Variants of an antibody Fv against bacterial 4a-hydroxytetrahydrobiopterin dehydratase

The target was a bacterial 4a-hydroxytetrahydrobiopterin dehydratase.

Target sequence: MTDEQITEQLSQLPGWQREKDAITKTFRFSTYMDGIRFVQQVAEQAEKLNHHPDLHIGYCVVTVSSTTHDSGGITYKDFTLARQIETRKRLMTGTDGESLTPSNWGQSPWSK

Starting Fv, numbered sequentially along each chain: VH: QITLKESGPTLVKPTQTLTLTCTFSGFSLSTGVYVDSWIRQPPGKALEWLASIIGSHGIRYNPSLKSRLTVTKDTSKNQVVLTMTNMDPVDTATYYCARYDVYDSNYWGQGTLVTVSS VL: DIQMTQSPSSLSTSVGDRVTITCRASQDLFAYLAWYQQKPGKAPKLLIYDVDFLHSGVASRFSGSGSGTDFTFTISSLQPEDVATYFCQQFLGLRYTFGQGTKLEIK

Co-folded model of the target and the binder:
Amino acid sequence: MTDEQITEQLSQLPGWQREKDAITKTFRFSTYMDGIRFVQQVAEQAEKLNHHPDLHIGYCVVTVSSTTHDSGGITYKDFTLARQIETRKRLMTGTDGESLTPSNWGQSPWSK
Amino acid sequence: QITLKESGPTLVKPTQTLTLTCTFSGFSLSTGVYVDSWIRQPPGKALEWLASIIGSHGIRYNPSLKSRLTVTKDTSKNQVVLTMTNMDPVDTATYYCARYDVYDSNYWGQGTLVTVSS
Amino acid sequence: DIQMTQSPSSLSTSVGDRVTITCRASQDLFAYLAWYQQKPGKAPKLLIYDVDFLHSGVASRFSGSGSGTDFTFTISSLQPEDVATYFCQQFLGLRYTFGQGTKLEIK
Repeated sequence: MTDEQITEQLSQLPGWQREKDAITKTFRFSTYMDGIRFVQQVAEQAEKLNHHPDLHIGYCVVTVSSTTHDSGGITYKDFTLARQIETRKRLMTGTDGESLTPSNWGQSPWSK
Repeated sequence: QITLKESGPTLVKPTQTLTLTCTFSGFSLSTGVYVDSWIRQPPGKALEWLASIIGSHGIRYNPSLKSRLTVTKDTSKNQVVLTMTNMDPVDTATYYCARYDVYDSNYWGQGTLVTVSS
Repeated sequence: DIQMTQSPSSLSTSVGDRVTITCRASQDLFAYLAWYQQKPGKAPKLLIYDVDFLHSGVASRFSGSGSGTDFTFTISSLQPEDVATYFCQQFLGLRYTFGQGTKLEIK
């Protein structure tokens, strides 16, 4: 991908940043086990896509970093994974089938 | 829930410039960047993408129509405006606006039929 | 430009039948593929995005599959309210291309 294409895709993905030859985002959780459940969901998506990120698991924090090693840089595969992480993930507050804003774990998406 | 509504003229003469406005209303807690698009559909034909804007700055046009299209966005009015120059009878179509956000999914307006005839 | 070839262009079948519609792209879409339903006089409605992810509120009889350039949309058991035109769409790189549509009717 060109630098322009990478910038275009990143502009659609709040909280994702380019770090050299990878795209990276840090996710925060109210509990350690919510972070582990998130890692499981990311891993399932990575297996489905046959494209796997690096995952750093800290205390109530998970950093996802994706690159395409065969291409030596960032490709659309990395952005497919990022998009599907953002669109398919569940809140670690235990609400099945309801999605909250990915960068605001533990917050309601609506003030109803 | 977000609602989109297209507004503008329904009849345009050949060679005239079409200006359509998409007005967004409703409520979203998304912290994401919206992708706002214009798509048209001639009667009985396939959908054709015209243009998109990411947030307020990243603009993409259909290459076959690029010279005739301009998209602008006014976030203070919650509006996206399409301008299409040199209208021709083949441009008769229903014009839709749509909004995509990775958090809030995909929303479409009801569409507006624009007829181009002498 | 990414070309989308959809098949068949029309289909007539019975309530309860399994319906299969295919879409082929001129290049790898990396799962940037969606399916829409459109009824006469209405805007398109998103059914499935990212190949096989069911949009919120969409009936479970709808499904999608495929990878790379070849994609399939399935209705497991056709219902009367499913009479519509169905489109695939690619959205790779903010340059959208739609399939020509499949008009689905009930015999």

All structures and effects on binding described here were predicted by computation, and none was measured.

In round 1, heavy S105K was predicted to be strongly deleterious. The serine, in CDR-H3, had made no consistent contact with the target, and the lysine variant could not be placed reliably. A long, positive side chain may have been unwelcome near target R83, but no lost contact explained the result. The starting design remained the incumbent, the best design so far and the basis for the next edit.

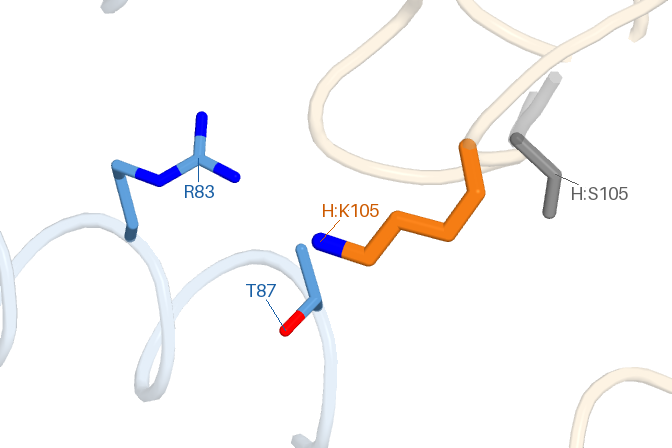
Heavy S105K overlaid on the earlier pose near target R83 and T87, with the old side chain gray, the new one orange and target residues blue. Dashes in these pictures mark polar contacts in a single prediction; the text goes by what most predictions agree on, which may be fewer bonds.

Round 2 combined heavy Y100K + light F53D, and predicted affinity decreased sharply. Heavy Y100 in CDR-H3 had formed a hydrogen bond with target R83, while light F53 in CDR-L2 had rested against target T87 and R88. With both rings replaced by charged side chains, no dependable binding mode emerged. This round could not apportion the loss, and neither edit was kept.

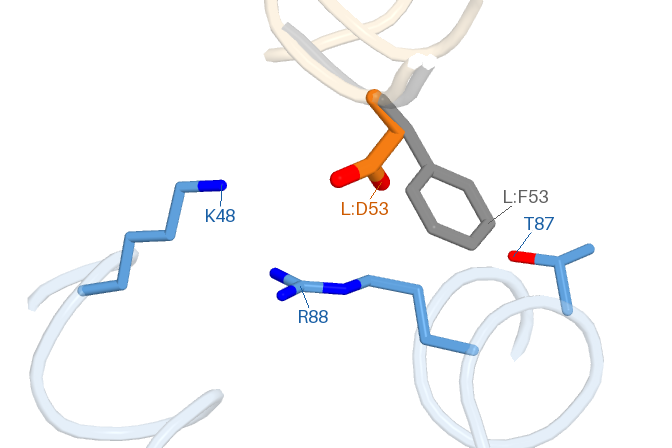
Light F53D from the double variant, overlaid on the earlier pose near target K48, T87 and R88.

Light F53D alone, in round 3, was far inferior to the incumbent by the score. The placement of the Fv was again uncertain. Although aspartate can pair with arginine, it offers little nonpolar surface, so losing the ring against target T87 and R88 probably outweighed any attraction. This edit, also discarded, was enough to produce a loss like that of round 2, leaving the effect of heavy Y100K unknown.

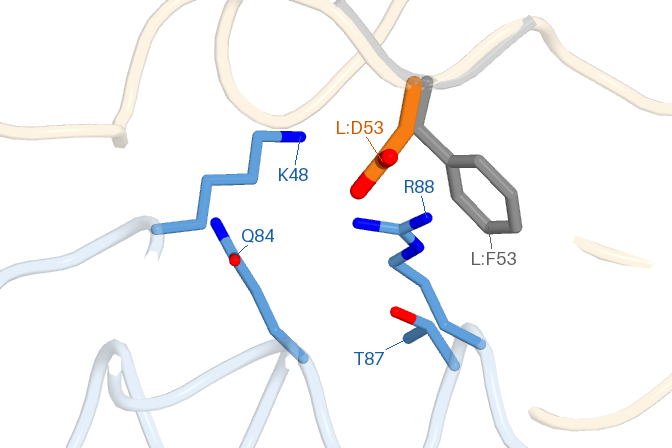
Light F53D overlaid on the earlier pose near target K48, Q84, T87 and R88.

In round 4, light A31L was predicted to stabilize the complex. The CDR-L1 alanine had only grazed target T80 and Q84, whereas leucine packed against target T80. The larger nonpolar side chain presumably filled space that a methyl group could not reach. Elsewhere, heavy Y103 gained a hydrogen bond to target E86. This variant became the incumbent.

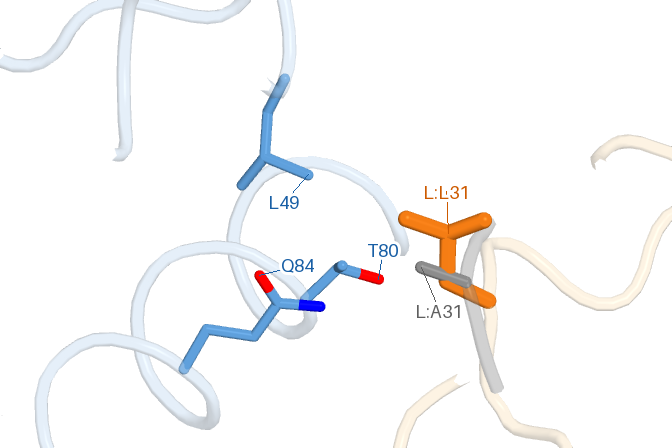
Light A31L with target L49, T80 and Q84.

Predicted affinity increased with heavy Y100R in round 5. In the incumbent, the tyrosine had only brushed target Q12 and R83, while the arginine formed a hydrogen bond with target Q12. Its long, flexible side chain may have brought a donor within reach of the glutamine amide. Heavy V33 and V102 also gained packing against target P14 and L13, respectively, and light Y32 exchanged contact with target T80 for Y76. Although heavy Y103 lost its hydrogen bonds to target E86 and R90, the edit was carried forward.

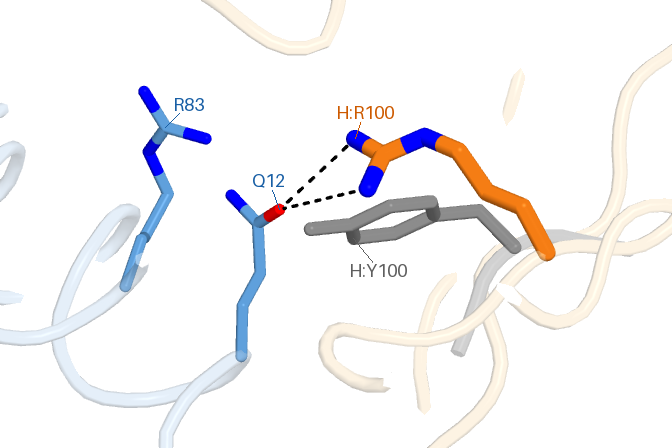
Heavy Y100R with target Q12 and R83.

Round 6 tested heavy I54V, which was predicted to be neutral. The CDR-H2 isoleucine had touched target S11 and Q12, and the shorter valine retained only S11. Light L94 picked up contact with target Q12, perhaps in compensation, while light Y32 lost its packing against target Y76. The extra carbon of isoleucine appeared dispensable, and the incumbent was unchanged.

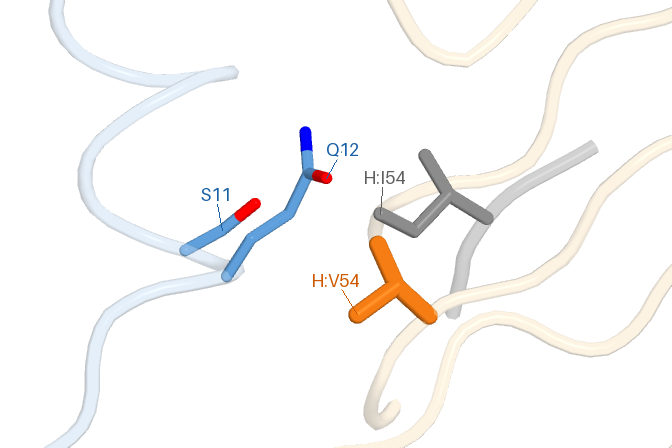
Heavy I54V with target S11 and Q12.

Light Y32H, in round 7, was expected to reduce affinity greatly. The CDR-L1 tyrosine had formed hydrogen bonds with target Q9 and R83 and packed against both, as well as target Y76. Histidine preserved only the packing against target R83. Contacts of heavy I54 with target Q12 and heavy V102 with target L13 also disappeared. The smaller, more polar ring seemed unable to fill this site, and the edit was dropped.

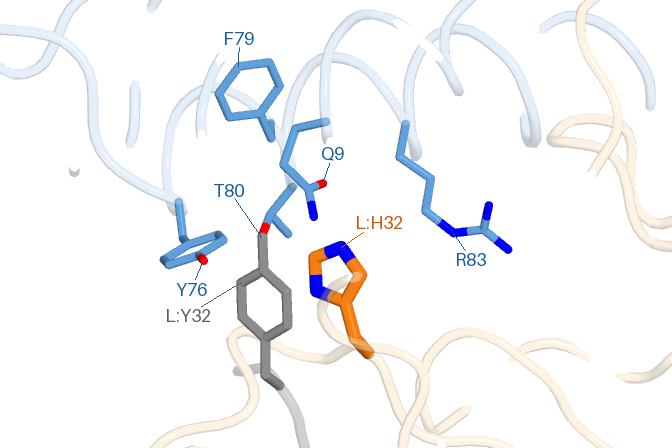
Light Y32H with target Q9, Y76, F79, T80 and R83.

In round 8, light F30Y left predicted affinity essentially unchanged. Either ring at this CDR-L1 position lay against target Y76 and K77, and the backbone hydrogen bond with target T80 persisted. The added hydroxyl found no partner on the target, which probably explained its lack of effect. The incumbent kept phenylalanine.

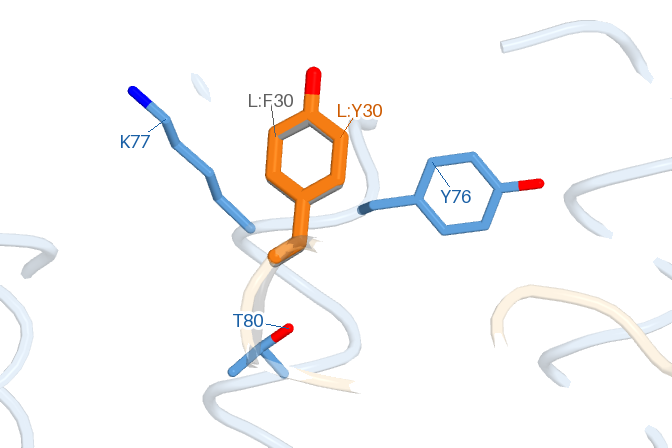
Light F30Y with target Y76, K77 and T80.

Round 9 introduced heavy I54V + heavy G58L, and the variant was superior by the score. The valine reproduced the contact changes of round 6. Nearby in CDR-H2, leucine packed against target E8, where glycine had made no lasting contact, and heavy R60 gained packing against the same glutamate. Because heavy I54V alone had been neutral on this incumbent, the gain probably came from the leucine, alone or together with the valine. The methylene groups of glutamate can offer a surface to a nonpolar neighbor. Both edits entered the incumbent.

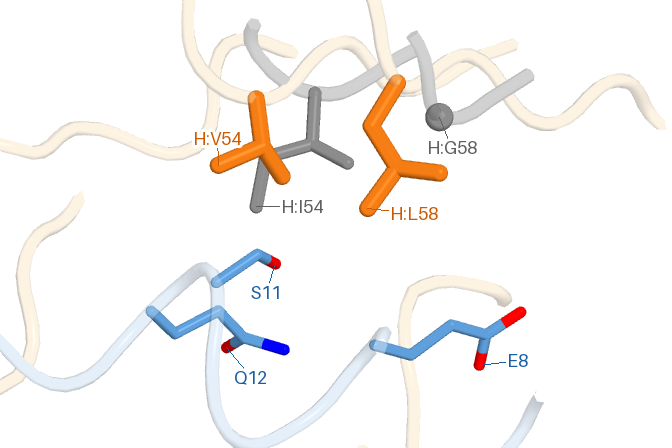
Heavy I54V + heavy G58L with target E8, S11 and Q12.

Light Y32F was predicted to be neutral in round 10. Phenylalanine gave up the hydrogen bonds to target Q9 and R83 but still packed against both, and added target F79 and T80. Among other shifts, heavy L58 moved from target E8 to T7, and heavy R100 approached the like charge of target R83. Set beside round 7, this suggested that a large, mostly nonpolar ring mattered more than the hydroxyl. The tyrosine was retained.

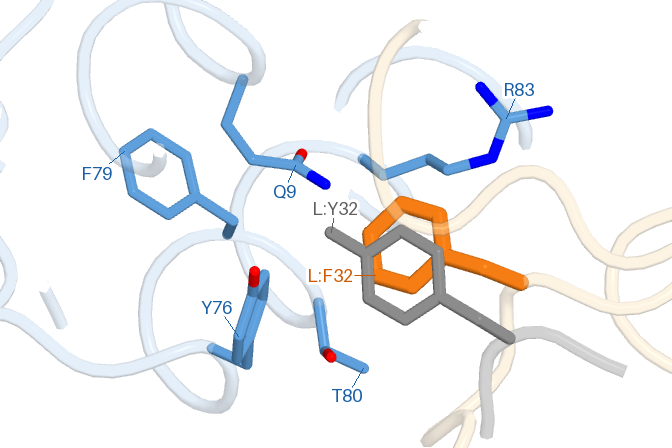
Light Y32F with target Q9, Y76, F79, T80 and R83.

In round 11, light D50E was predicted to destabilize the complex. The longer CDR-L2 acid kept the salt bridge with target R83 and added a hydrogen bond to target Q84, while light R95 gained a salt bridge with target E4. However, heavy V102 and light Y49 lost their contacts with target T87, and heavy L58 left target E8. Accommodating the extra methylene may have displaced neighboring loops at a cost the new bonds did not repay. Aspartate stayed.

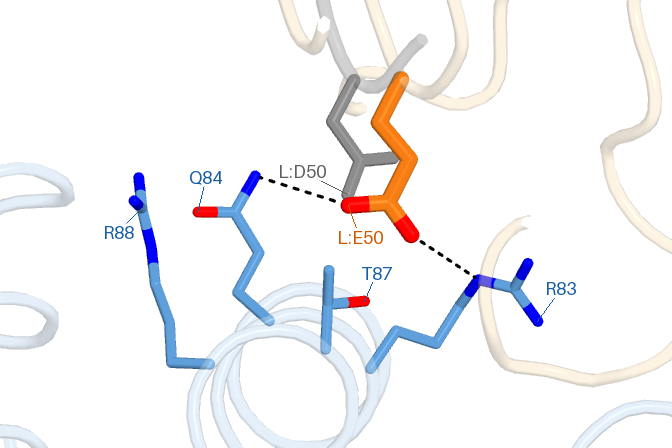
Light D50E with target R83, Q84, T87 and R88.

Round 12 examined light L92M, which was about level with the incumbent by the score. Both side chains at this CDR-L3 position lay against target Y76, suggesting that either medium-sized nonpolar residue would serve. Light Y32 regained contact with target Y76 and light R95 paired with target E4, while heavy L58 lost target E8. As in round 10, that last contact appeared replaceable. The edit was not adopted.

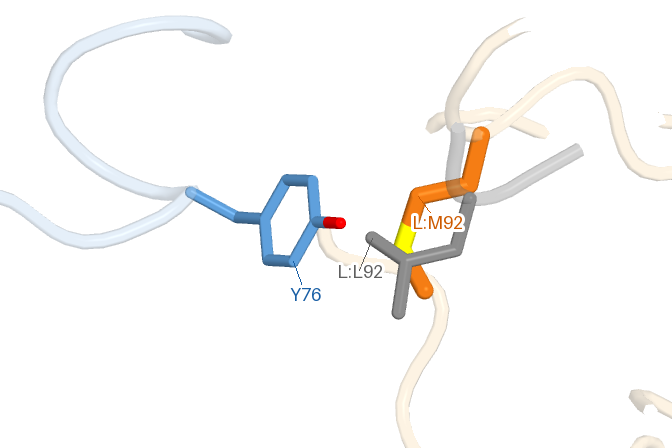
Light L92M with target Y76.

With heavy V35H in round 13, predicted affinity decreased. The CDR-H1 valine had packed against target Q12, which histidine scarcely contacted. Heavy R100 also lost its hydrogen bond to that glutamine, and heavy V54 separated from target S11. The bulkier, polar ring probably disturbed the fit around target Q12, and the incumbent stood.

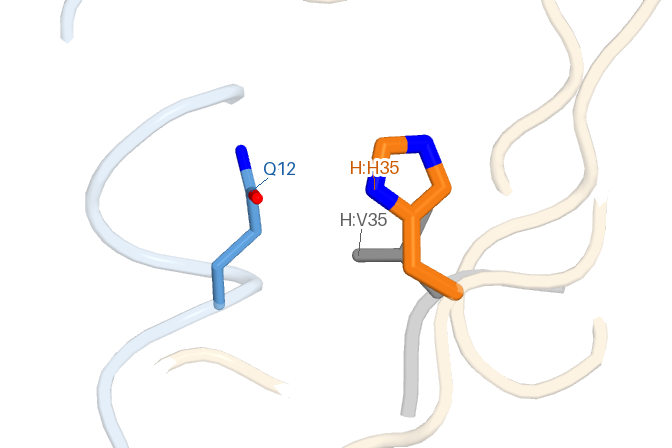
Heavy V35H with target Q12.

Heavy Y103N, in round 14, was predicted to be deleterious. The CDR-H3 tyrosine had lain against target E86 and R90, whereas asparagine made only marginal contact with target E86 and T87. Light D50 gained a hydrogen bond to target Q84, but light Y32 lost one to target R83, and heavy L58 left target E8. The small amide likely could not replace the broad face of the ring, and the edit was set aside.

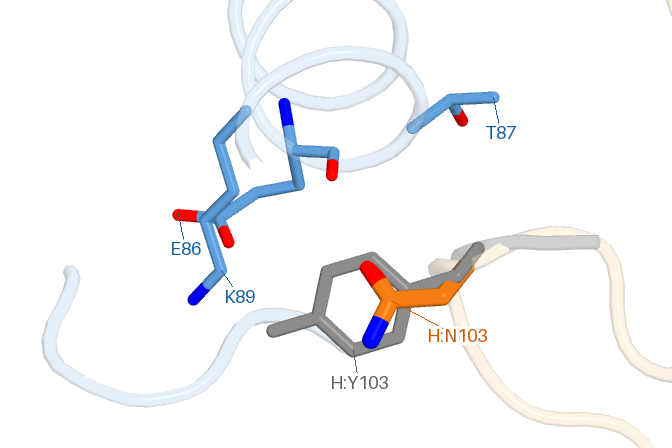
Heavy Y103N with target E86, T87 and K89, with the earlier binder overlaid on the new pose.

In round 15, heavy Y103D + heavy D104L was expected to reduce affinity. Heavy D103 still packed against target R90 but no longer against target E86, whose like charge may have repelled it. The adjacent CDR-H3 position remained peripheral, exchanging a glancing contact with target L91 for one with target T87. The result was consistent with a preference for the tyrosine, although the two edits were not separated. Neither was kept.

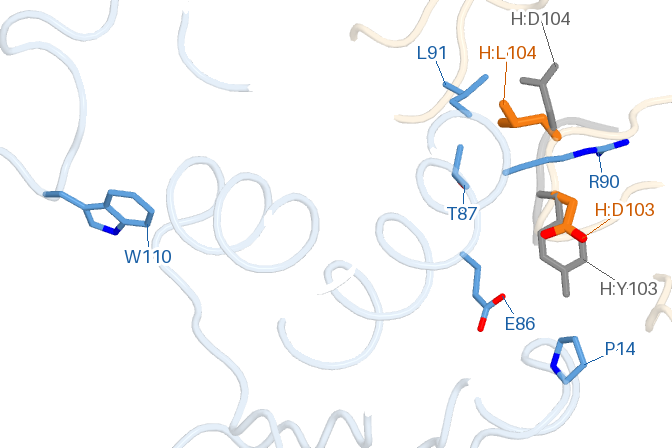
Heavy Y103D + heavy D104L with target P14, E86, T87, R90, L91 and W110.

The best design overall came from round 9 and carried light A31L + heavy I54V + heavy G58L + heavy Y100R. It was far superior to the starting design by the score, and its interface was modelled with confidence.

Final Fv: VH: QITLKESGPTLVKPTQTLTLTCTFSGFSLSTGVYVDSWIRQPPGKALEWLASIVGSHLIRYNPSLKSRLTVTKDTSKNQVVLTMTNMDPVDTATYYCARRDVYDSNYWGQGTLVTVSS VL: DIQMTQSPSSLSTSVGDRVTITCRASQDLFLYLAWYQQKPGKAPKLLIYDVDFLHSGVASRFSGSGSGTDFTFTISSLQPEDVATYFCQQFLGLRYTFGQGTKLEIK

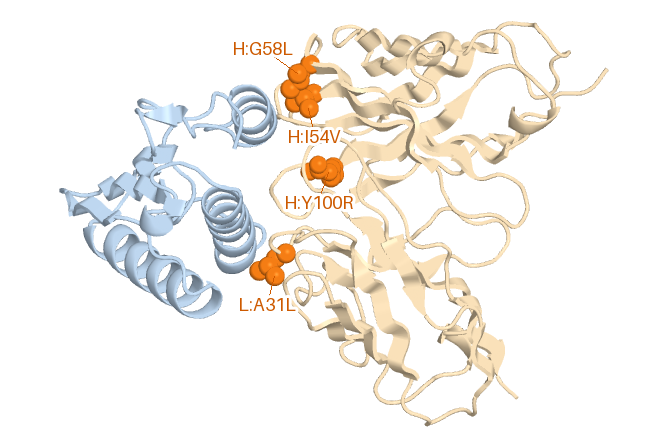
The final complex, with the target pale blue, the binder pale orange and side chains that differ from the start shown as orange spheres.

Taken together, the predictions favored a binder that covered two helical stretches of the target with nonpolar packing and a few well-placed polar groups. Along target Y76 to L91, they favored a six-membered aromatic ring at light 32, phenylalanine at light 53, tyrosine at heavy 103 and leucine over alanine at light 31, with the short acid light D50 paired to target R83. Light 30 accepted phenylalanine or tyrosine, and light 92 accepted leucine or methionine. Along target E4 to Q12, where heavy R60 supplied salt bridges, they favored compact valine at heavy 35, a hydrogen-bonding arginine at heavy 100 and probably leucine at heavy 58, with either isoleucine or valine at heavy 54. They disfavored smaller polar or charged replacements for the rings at light 32, light 53 and heavy 103, a longer acid at light 50, histidine at heavy 35 and lysine at heavy 105.